Side-chain swaps in an antibody against an ArsR-type protein

The target is an HTH ArsR-type domain-containing protein from Gammaproteobacteria: MVNETDINTDMNQSTKQVAMLAILKALAHPMRLKIIVDLINDEEGAERHCTSFGLTVAKATRSHHFKLLKDVGLISHIDKGNHSLAKLRREELEEEFPGLIRLLKNA

The starting binder is an antibody Fv: VH: EVQLVQSGAEVKKPGASVKVSCKASGYLNIYQAIHWVRQAPGQGLEWIGGIIPGLGFTKYRQKFQGRVTMTADTSTSTVYMELSSLRSEDTAVYYCARPKKGFVFPTYNLENAVWGQGTLVTVSS VL: DVQVTQSPSSLSASVGDRVTITCRSSQSLLGKNGKNLLSWYLHKPGKAPQLLIYEASKRASGVPDRFSGSGSGTDFTLTISSLQPEDFATYYCMQAKFEPFTFGQGTKVEIK

Here is the predicted structure of the unmutated complex.
């Protein structure tokens, strides 16, 4: 057991660990992994309708998956009036988690 | 723009417990930390601990370890802080706080936070 | 715990005055990303703390530009360039680099 509750811990390290755990938890689902792998293999900067991923689920279930991916920072939503597009946060992921996209590319 | 709304003031006797709620109005990102901070009369602000509901993580400042429990109900977007074995020194305003929207990735840091309105807990015989 | 110490503990000033509050940390708050993890809060009785400055020098959204922060490492300053009636409050610095997060003891700003 590591007794670190009152030890001066670098918060940058703790924050990075929290973000990675959240990302990994979000990716631990077949549909969410498919969405991310598809975006990784798209052209850089691609913006895709949430309906373009071939998911055969109810709208509410689809919206839930995209919300989770947004909440952990894997995607952004781009609102174009009466429709929204999903975009991989490629630049942010490469800066903060170098190598993650490369690992996932052939998943 | 998530607002945090806390439960109302409480009056307790020494030795009792208190449970303060903090409800996010609107959508709550369950991977962001919610922290608890208190201020006793005539004293400064003091961090108590934090919880990340979606990861099941809690951390408590050592002086509260064993007396504080933080929990979450993600279905109601509410977190709770329970403090037991109350003493007169625990009289304080208790605040919840979370990081502001605008961070790309979930953060545990309290640096740029939105705060609840506060809950006065009075411990008196 | 990392200590942060404010000076002064209280001050009296008139509307229009320039006010300077200092915060000194027992350890460097400069993070690996080059950012100083120090925040300044305004706190009035009966209200939630209000964020003024984060990352030592960045003004939070909606905060008037009379508030500014400066400093690096262990020494930090909050400046109010022209004190307004609504600025009577207690001001706190908070370090966010190390657990536990710690606040300064506060600086009470009162009108003359």
């Amino acid at each position: 057991m590591v007794n670190e509750t009152d030890i001066n811990t670098d918060m940058n390290q703790s924050t990075k660990q929290v973000a990675m755990l959240a990302i990994l938890k979000a990716l631990a689902h077949p549909m969410r992994l498919k969405i991310i792998v598809d975006l990784i293999n798209d052209e850089e900067g691609a913006e895709r309708h949430c309906t373009s991923f071939g998911l055969t689920v109810a709208k509410a279930t689809r919206s839930h998956h995209f919300k989770l991916l947004k909440d952990v920072g894997l995607i952004s939503h781009i609102d174009k009036g009466n429709h929204s597009l999903a975009k991989l946060r490629r630049e942010e992921l490469e800066e903060e988690f170098p190598g993650l996209i490369r690992l996932l590319k052939n998943a | 723009e998530v607002q945090l709304v806390q439960s109302g003031a409480e009056v307790k006797k020494p030795g009792a417990s208190v449970k303060v709620s903090c409800k996010a109005s609107g959508y709550l990102n369950i991977y962001q930390a919610i922290h608890w901070v208190r201020q006793a009369p005539g004293q400064g602000l003091e961090w108590i601990g934090g919880i990340i509901p979606g990861l099941g993580f809690t951390k408590y400042r050592q002086k509260f370890q064993g007396r504080v429990t933080m929990t979450a109900d993600t279905s109601t977007s509410t977190v709770y802080m329970e403090l037991s074995s109350l003493r007169s020194e625990d009289t304080a305003v208790y605040y919840c706080a979370r990081p502001k929207k605008g961070f790309v990735f979930p953060t545990y840091n309290l640096e740029n936070a939105v705060w609840g309105q506060g809950t006065l807990v009075t411990v008196s015989s | 715990d990392v200590q942060v110490t404010q000076s002064p503990s209280s001050l009296s000033a008139s509307v229009g005055d320039r006010v300077t509050i200092t915060c000194r940390s027992s350890q460097s708050l400069l993070g690996k990303n080059g950012k100083n993890l120090l925040s300044w809060y305004l706190h009035k009785p009966g209200k939630a703390p209000q964020l003024l400055i984060y990352e030592a020098s960045k003004r939070a959204s909606g905060v008037p530009d009379r508030f500014s922060g400066s400093g690096s490492g262990t020494d930090f300053t909050l400046t109010i360039s022209s004190l307004q009636p609504e600025d009577f409050a207690t001001y706190y610095c908070m370090q966010a680099k190390f657990e536990p997060f710690t606040f300064g003891q506060g600086t009470k700003v009162e009108i003359k």

The site is mostly helical, spanning the target's Asp6 to Lys25, the region around Asp71 to Gly73, and a patch from Arg89 to Phe97. Binder residues carry a VH or VL label, and unlabelled residues belong to the target. Numbering is sequential along each chain.

All structures and outcomes here are computed predictions, not measurements. Each variant is built on the best design so far, called the template, and compared with it.

1. What does VL Glu99Leu do? This CDR-L3 glutamate rests against Met11 and shares a backbone hydrogen bond with Thr9. Result: the variant ranks worse, and the template stays. Leucine keeps both interactions, so the contacts at this position do not explain the drop.

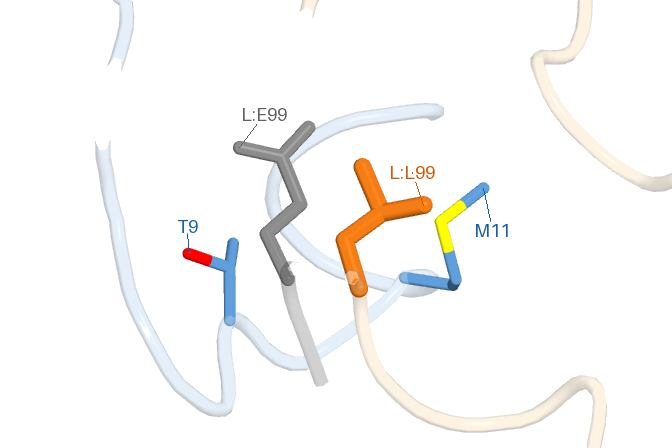
VL Glu99Leu is shown near Thr9 and Met11, with the old side chain gray, the new one orange and target residues blue. In every panel, a dashed line is a polar contact in that particular model; the description keeps to bonds found in a majority of the models.

2. How do VH Tyr31Leu and VH Val104Leu fare together? The CDR-H1 tyrosine touches Ala22, Leu68 and Val72, while the CDR-H3 valine meets Arg89 and Glu92. Result: computed binding goes down sharply. No reliable pose emerges, so neither leucine can be singled out as the cause.

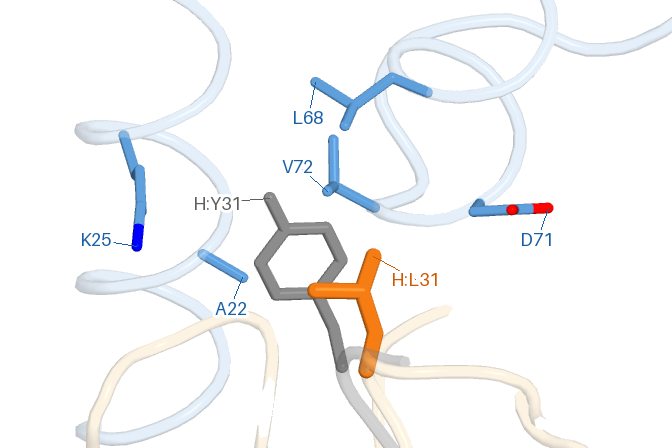
VH Tyr31Leu is shown with Ala22, Lys25, Leu68, Asp71 and Val72.

3. What about VH Gly54Thr with VH Leu55Phe in CDR-H2? The glycine backbone hydrogen-bonds to Lys25, and the leucine lies against Leu21. Result: the pair ranks far worse. Phenylalanine reaches Leu21, Ala22 and Lys25, while threonine touches Lys25 without the hydrogen bond. Glycine may permit a backbone shape that threonine cannot, though the larger ring could also be responsible.

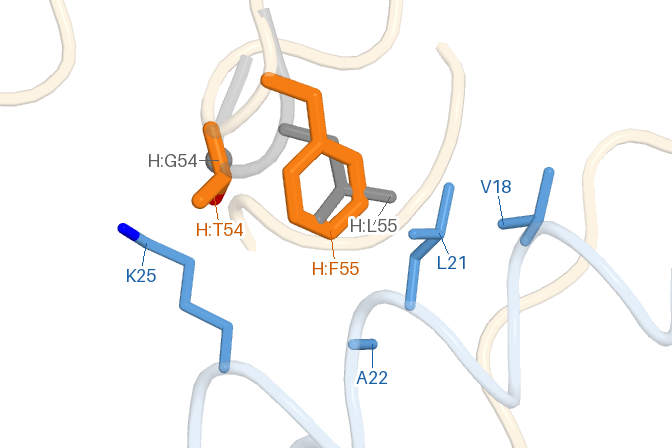
VH Gly54Thr and VH Leu55Phe appear beside Val18, Leu21, Ala22 and Lys25.

4. What happens with VH Asn29Asp and VH Tyr108Trp? The CDR-H1 asparagine hydrogen-bonds to the backbone of Asp71, and the CDR-H3 tyrosine contacts Met11. Result: computed binding goes up, and this becomes the template. In a shifted pose, tryptophan lies across Ser14, Thr15 and Val18, and VH Phe57 gains contact with Val18. The aspartate loses the hydrogen bond and sits near the similarly charged Asp71. The broad indole ring plausibly outweighs that repulsion, but neither swap is tested alone.

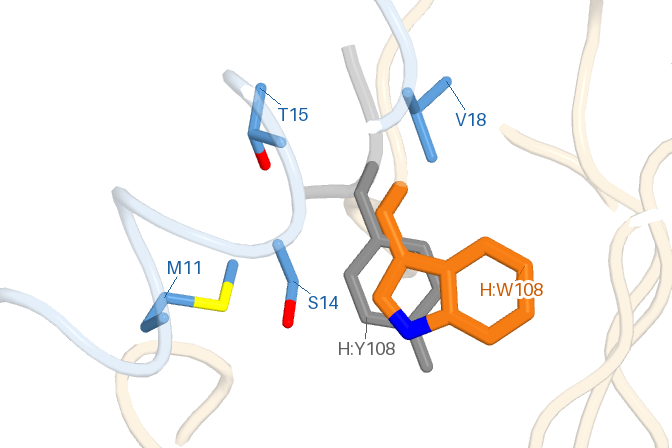
VH Tyr108Trp is shown with Met11, Ser14, Thr15 and Val18.

5. How does VH Ile52Val with VH Phe105Arg compare? The CDR-H2 isoleucine touches Val18. The CDR-H3 phenylalanine nestles among Ala19, Ile23, Gly73, Glu92, Leu93, Glu96 and Phe97. Result: this variant ranks worse. Valine still meets Val18. Arginine forms a salt bridge with Glu96 and a hydrogen bond to the Gly73 backbone, but loses Ala19, Ile23, Glu92 and Leu93. Those polar bonds may not repay the lost packing in a largely hydrophobic pocket.

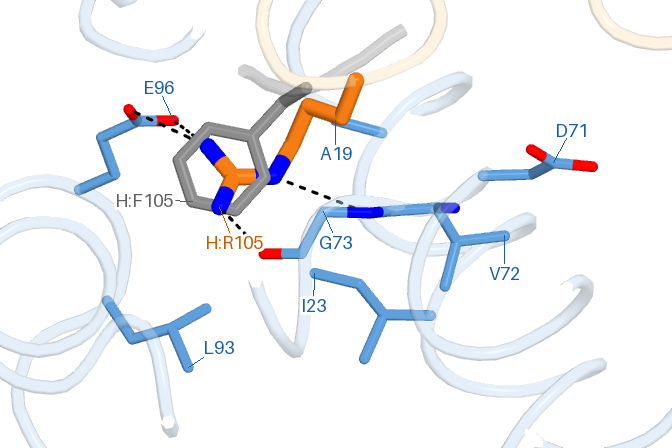
VH Phe105Arg appears among Ala19, Ile23, Gly73, Leu93 and Glu96.

6. What if VH Phe105Arg comes with VH Thr107Leu? The phenylalanine occupies the pocket by Ile23 and Phe97, while the threonine only grazes Thr15 and Val18. Result: computed binding drops steeply. The model finds no dependable placement for the binder, leaving no contacts to interpret.

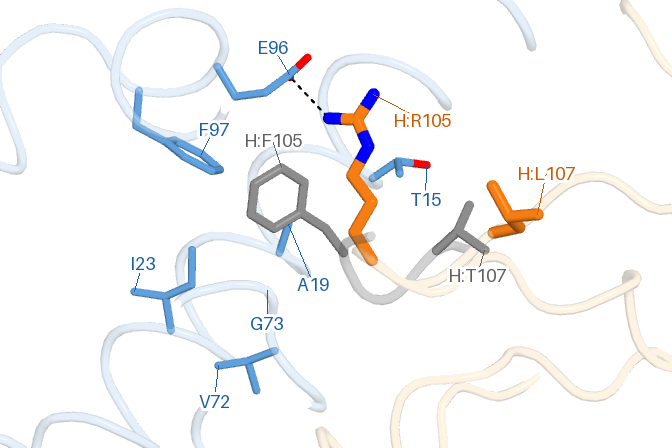
VH Phe105Arg and VH Thr107Leu are drawn with Thr15, Ala19, Ile23, Glu96 and Phe97.

7. What does VL Glu99Asp change? In this template, the glutamate hydrogen-bonds to Ser14. Result: the swap ranks worse. Aspartate makes no lasting contact with the target. It has the same charge but is one carbon shorter, which probably puts Ser14 out of reach.

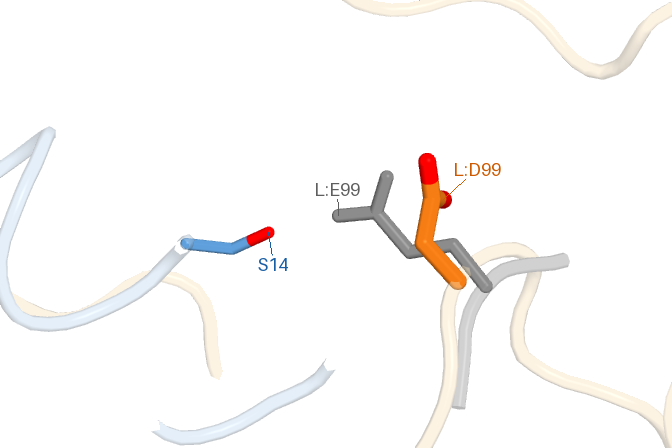
VL Glu99Asp is shown beside Ser14.

8. How do VH Lys59Arg and VL Phe101Leu fare? The CDR-H2 lysine hydrogen-bonds to Ser14, and the CDR-L3 phenylalanine has no stable contact in this template. Result: the ranking is about the same, and neither swap is kept. The pose shifts, with arginine just brushing Thr9 and Ser14 and leucine meeting Met11. New packing may offset the lost bonding to Ser14.

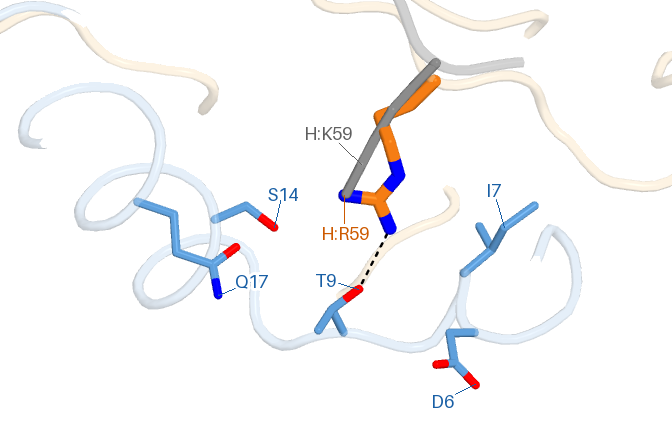
VH Lys59Arg appears with Asp6, Ile7, Thr9, Ser14 and Gln17.

9. What comes of VH Phe105Arg with VL Lys32Ser? The phenylalanine sits against Ile23, Leu93 and Phe97, while the CDR-L1 lysine has no regular target partner. Result: the combination ranks far worse. Serine skims Asp10, and arginine again bonds to Glu96 and Gly73 but touches none of those three hydrophobic residues. Although never tested alone, this arginine accompanies a loss with three different partners, suggesting that the pocket prefers the aromatic ring.

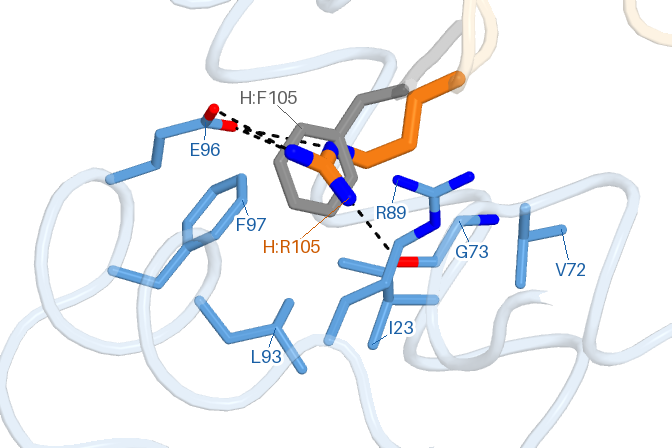
VH Phe105Arg is drawn with Ile23, Gly73, Leu93, Glu96 and Phe97.

10. What about VL Phe98Tyr with VL Phe101Leu? Neither CDR-L3 phenylalanine consistently touches the target. Result: computed binding is essentially unchanged, so the template stays. In a shifted pose, tyrosine reaches Asn8 and leucine meets Met11, while VL Leu37 loses Met11. Rearranging contacts along this target loop seems to bring little net benefit.

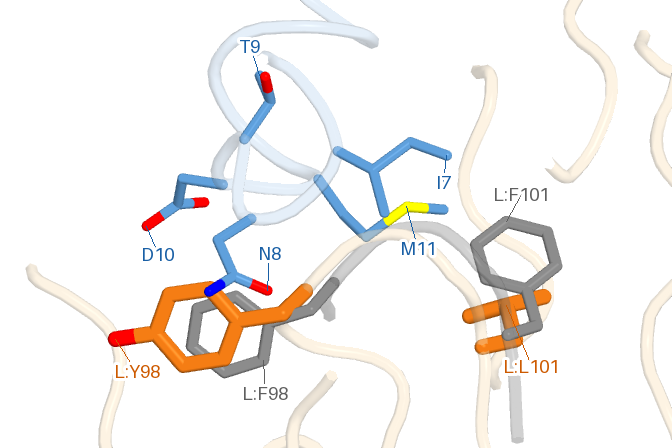
VL Phe98Tyr and VL Phe101Leu are shown along the target from Ile7 to Met11.

11. What does VH Ile52Met do? The isoleucine rests against Val18. Result: it ranks better and is carried into the template. Methionine also contacts Val18. Elsewhere, VH Phe105 gains Met11 and the VL Lys32 backbone bonds to Asp10, while VH Tyr27 loses Lys67 and VL Leu37 loses Met11. The flexible, unbranched side chain may settle more easily against the helix, though its own contact does not explain the gain.

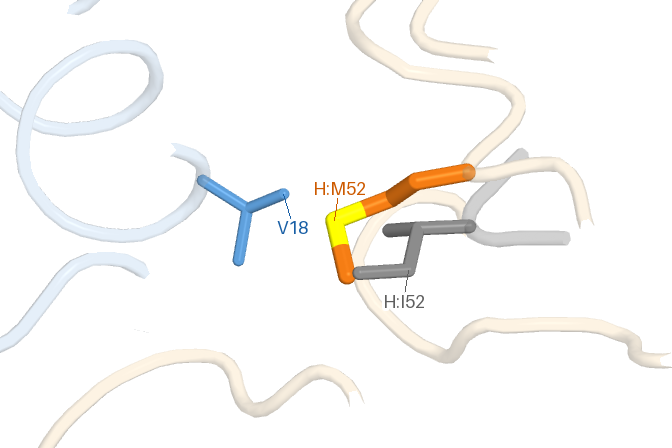
VH Ile52Met is shown beside Val18.

12. How does VH Val104Phe compare? The valine lies against Arg89 and Glu92. Result: computed binding goes down by a wide margin. Phenylalanine keeps both partners and adds a backbone hydrogen bond with Gly73, but the pose shifts, and VH Thr107 and VH Trp108 lose their bonds to Thr15. The extra bulk probably displaces the rest of CDR-H3.

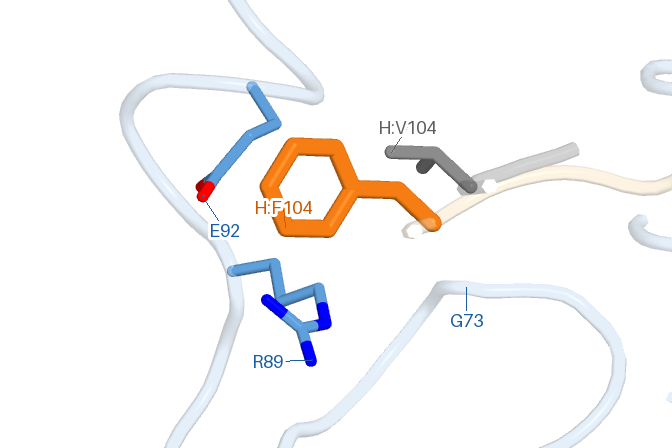
VH Val104Phe appears with Gly73, Arg89 and Glu92.

13. What does VL Glu99Asp do on the current template? The glutamate still hydrogen-bonds to Ser14. Result: it ranks worse here too. The pose shifts, and aspartate touches Thr9 and Met11, with a backbone hydrogen bond to Thr9. Both aspartate variants lose the Ser14 bond, which supports the idea that length matters as well as charge.

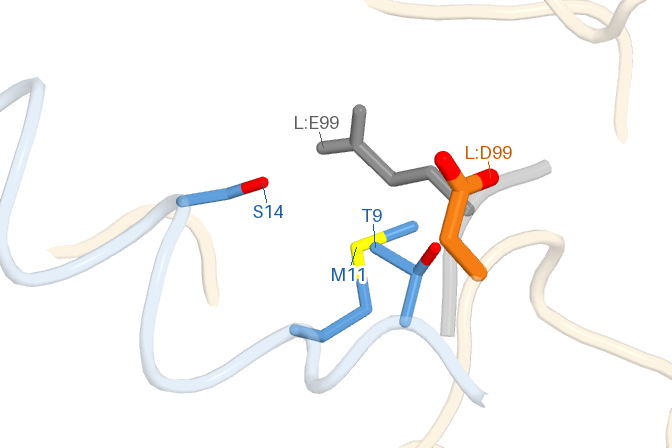
VL Glu99Asp is drawn with Thr9, Met11 and Ser14.

14. What happens with VH Phe103Gly and VL Phe98Tyr? The first phenylalanine, in CDR-H3, lightly brushes Ile7, and the second has no persistent contact. Result: computed binding goes down. Tyrosine meets Thr9, glycine finds no steady partner, and the shifted pose loses both CDR-H3 bonds to Thr15. Glycine may loosen the loop, but the two swaps' effects cannot be separated.

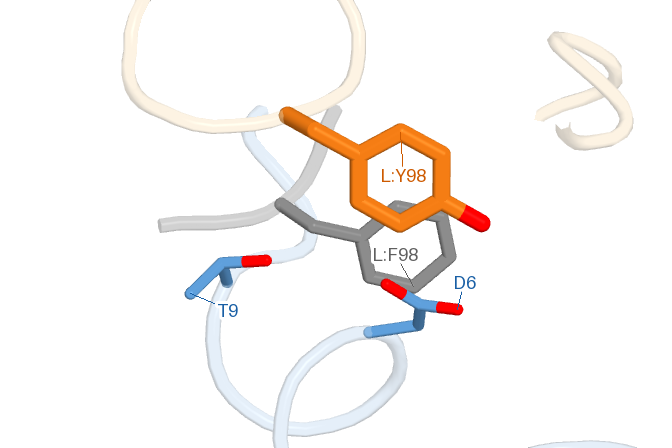
VL Phe98Tyr is shown near Asp6 and Thr9.

15. How do VH Gly102Glu and VH Val104Phe fare in CDR-H3? The glycine has no settled target contact, and the valine touches Arg89 and Glu92. Result: together they rank far worse. Glutamate gains no stable partner, phenylalanine keeps only Arg89, and VH Thr107 loses its Thr15 bond as the pose moves. The phenylalanine causes a large drop by itself, so it could account for this one.

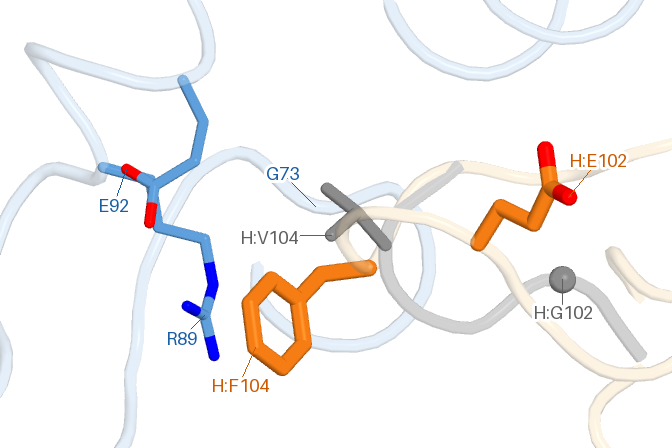
VH Gly102Glu and VH Val104Phe appear with Gly73, Arg89 and Glu92.

16. What does VH Phe57Met change? This CDR-H2 ring covers Gln17, Val18 and Leu21. Result: there is a large fall in computed binding. With no trustworthy pose, the reason is uncertain, but a flat, rigid ring may cover this helix face in a way that flexible methionine cannot.

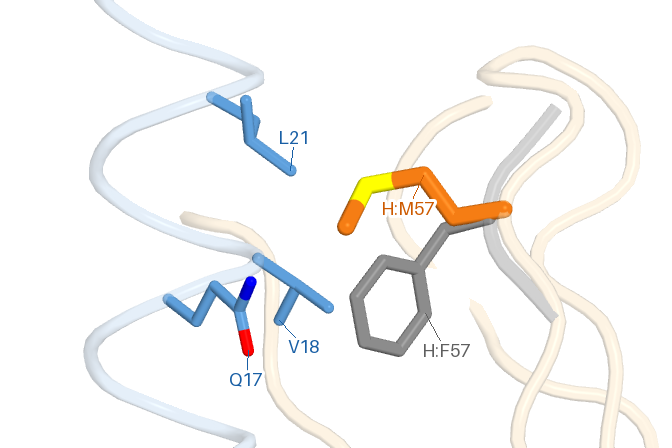
VH Phe57Met is laid onto the template's pose beside Gln17, Val18 and Leu21.

17. What comes of VH Trp108Thr with VL Lys97Ser? The tryptophan spans Ser14, Thr15 and Val18, and its backbone bonds to Thr15. The CDR-L3 lysine scarcely reaches Asn12. Result: the variant ranks far worse. Threonine bonds to Thr15 and touches Val18, and serine makes a backbone bond with Met11, but the pose shifts and VH Lys59 loses its Ser14 bond. Losing the broad ring is a plausible cause, though the serine may contribute.

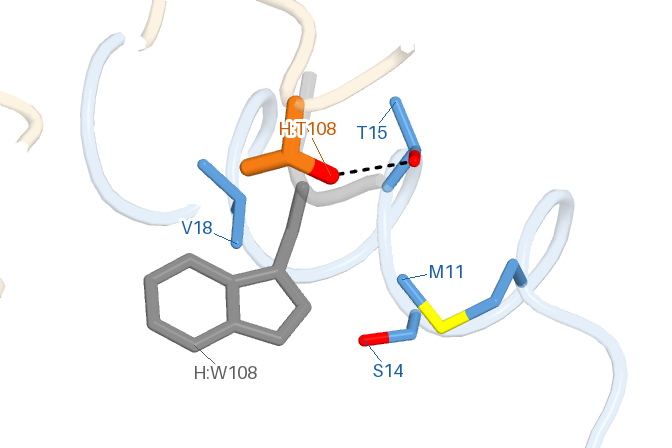
VH Trp108Thr is shown with Met11, Ser14, Thr15 and Val18.

The best design overall is variant 11, which carries VH Asn29Asp, VH Ile52Met and VH Tyr108Trp. It ranks better than the start and has a confidently predicted interface.

Its sequence is: VH: EVQLVQSGAEVKKPGASVKVSCKASGYLDIYQAIHWVRQAPGQGLEWIGGIMPGLGFTKYRQKFQGRVTMTADTSTSTVYMELSSLRSEDTAVYYCARPKKGFVFPTWNLENAVWGQGTLVTVSS VL: DVQVTQSPSSLSASVGDRVTITCRSSQSLLGKNGKNLLSWYLHKPGKAPQLLIYEASKRASGVPDRFSGSGSGTDFTLTISSLQPEDFATYYCMQAKFEPFTFGQGTKVEIK

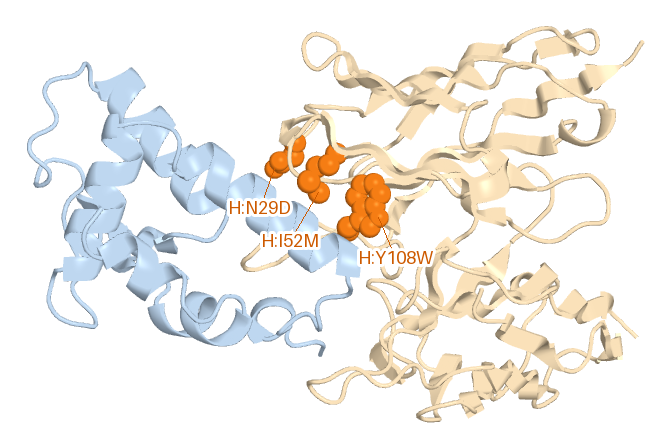
The final complex shows the target in pale blue and the binder in pale orange, with side chains changed from the start as orange spheres.

The predictions favor a binder that covers the helix around Val18 with large hydrophobic side chains: VH Met52, VH Phe57 and probably VH Trp108. They also favor keeping aromatic VH Phe105 in the pocket lined by Ile23, Leu93 and Phe97, with compact VH Val104 beside it and VH Tyr31 against Ala22 and Val72. Hydrogen bonds surround this core, from VL Glu99 and VH Lys59 to Ser14, from VH Thr107 to Thr15, and from the VH Gly54 backbone to Lys25.

Single swaps argue against phenylalanine at VH 104, methionine at VH 57, and leucine or aspartate at VL 99. Paired swaps, less conclusively, discourage arginine at VH 105, a small residue at VH 108, and added bulk at VH 54 and 55. Several variants gain contacts on the loop from Asn8 to Met11 without ranking better, so the predictions favor preserving the fit to the helix and pocket first.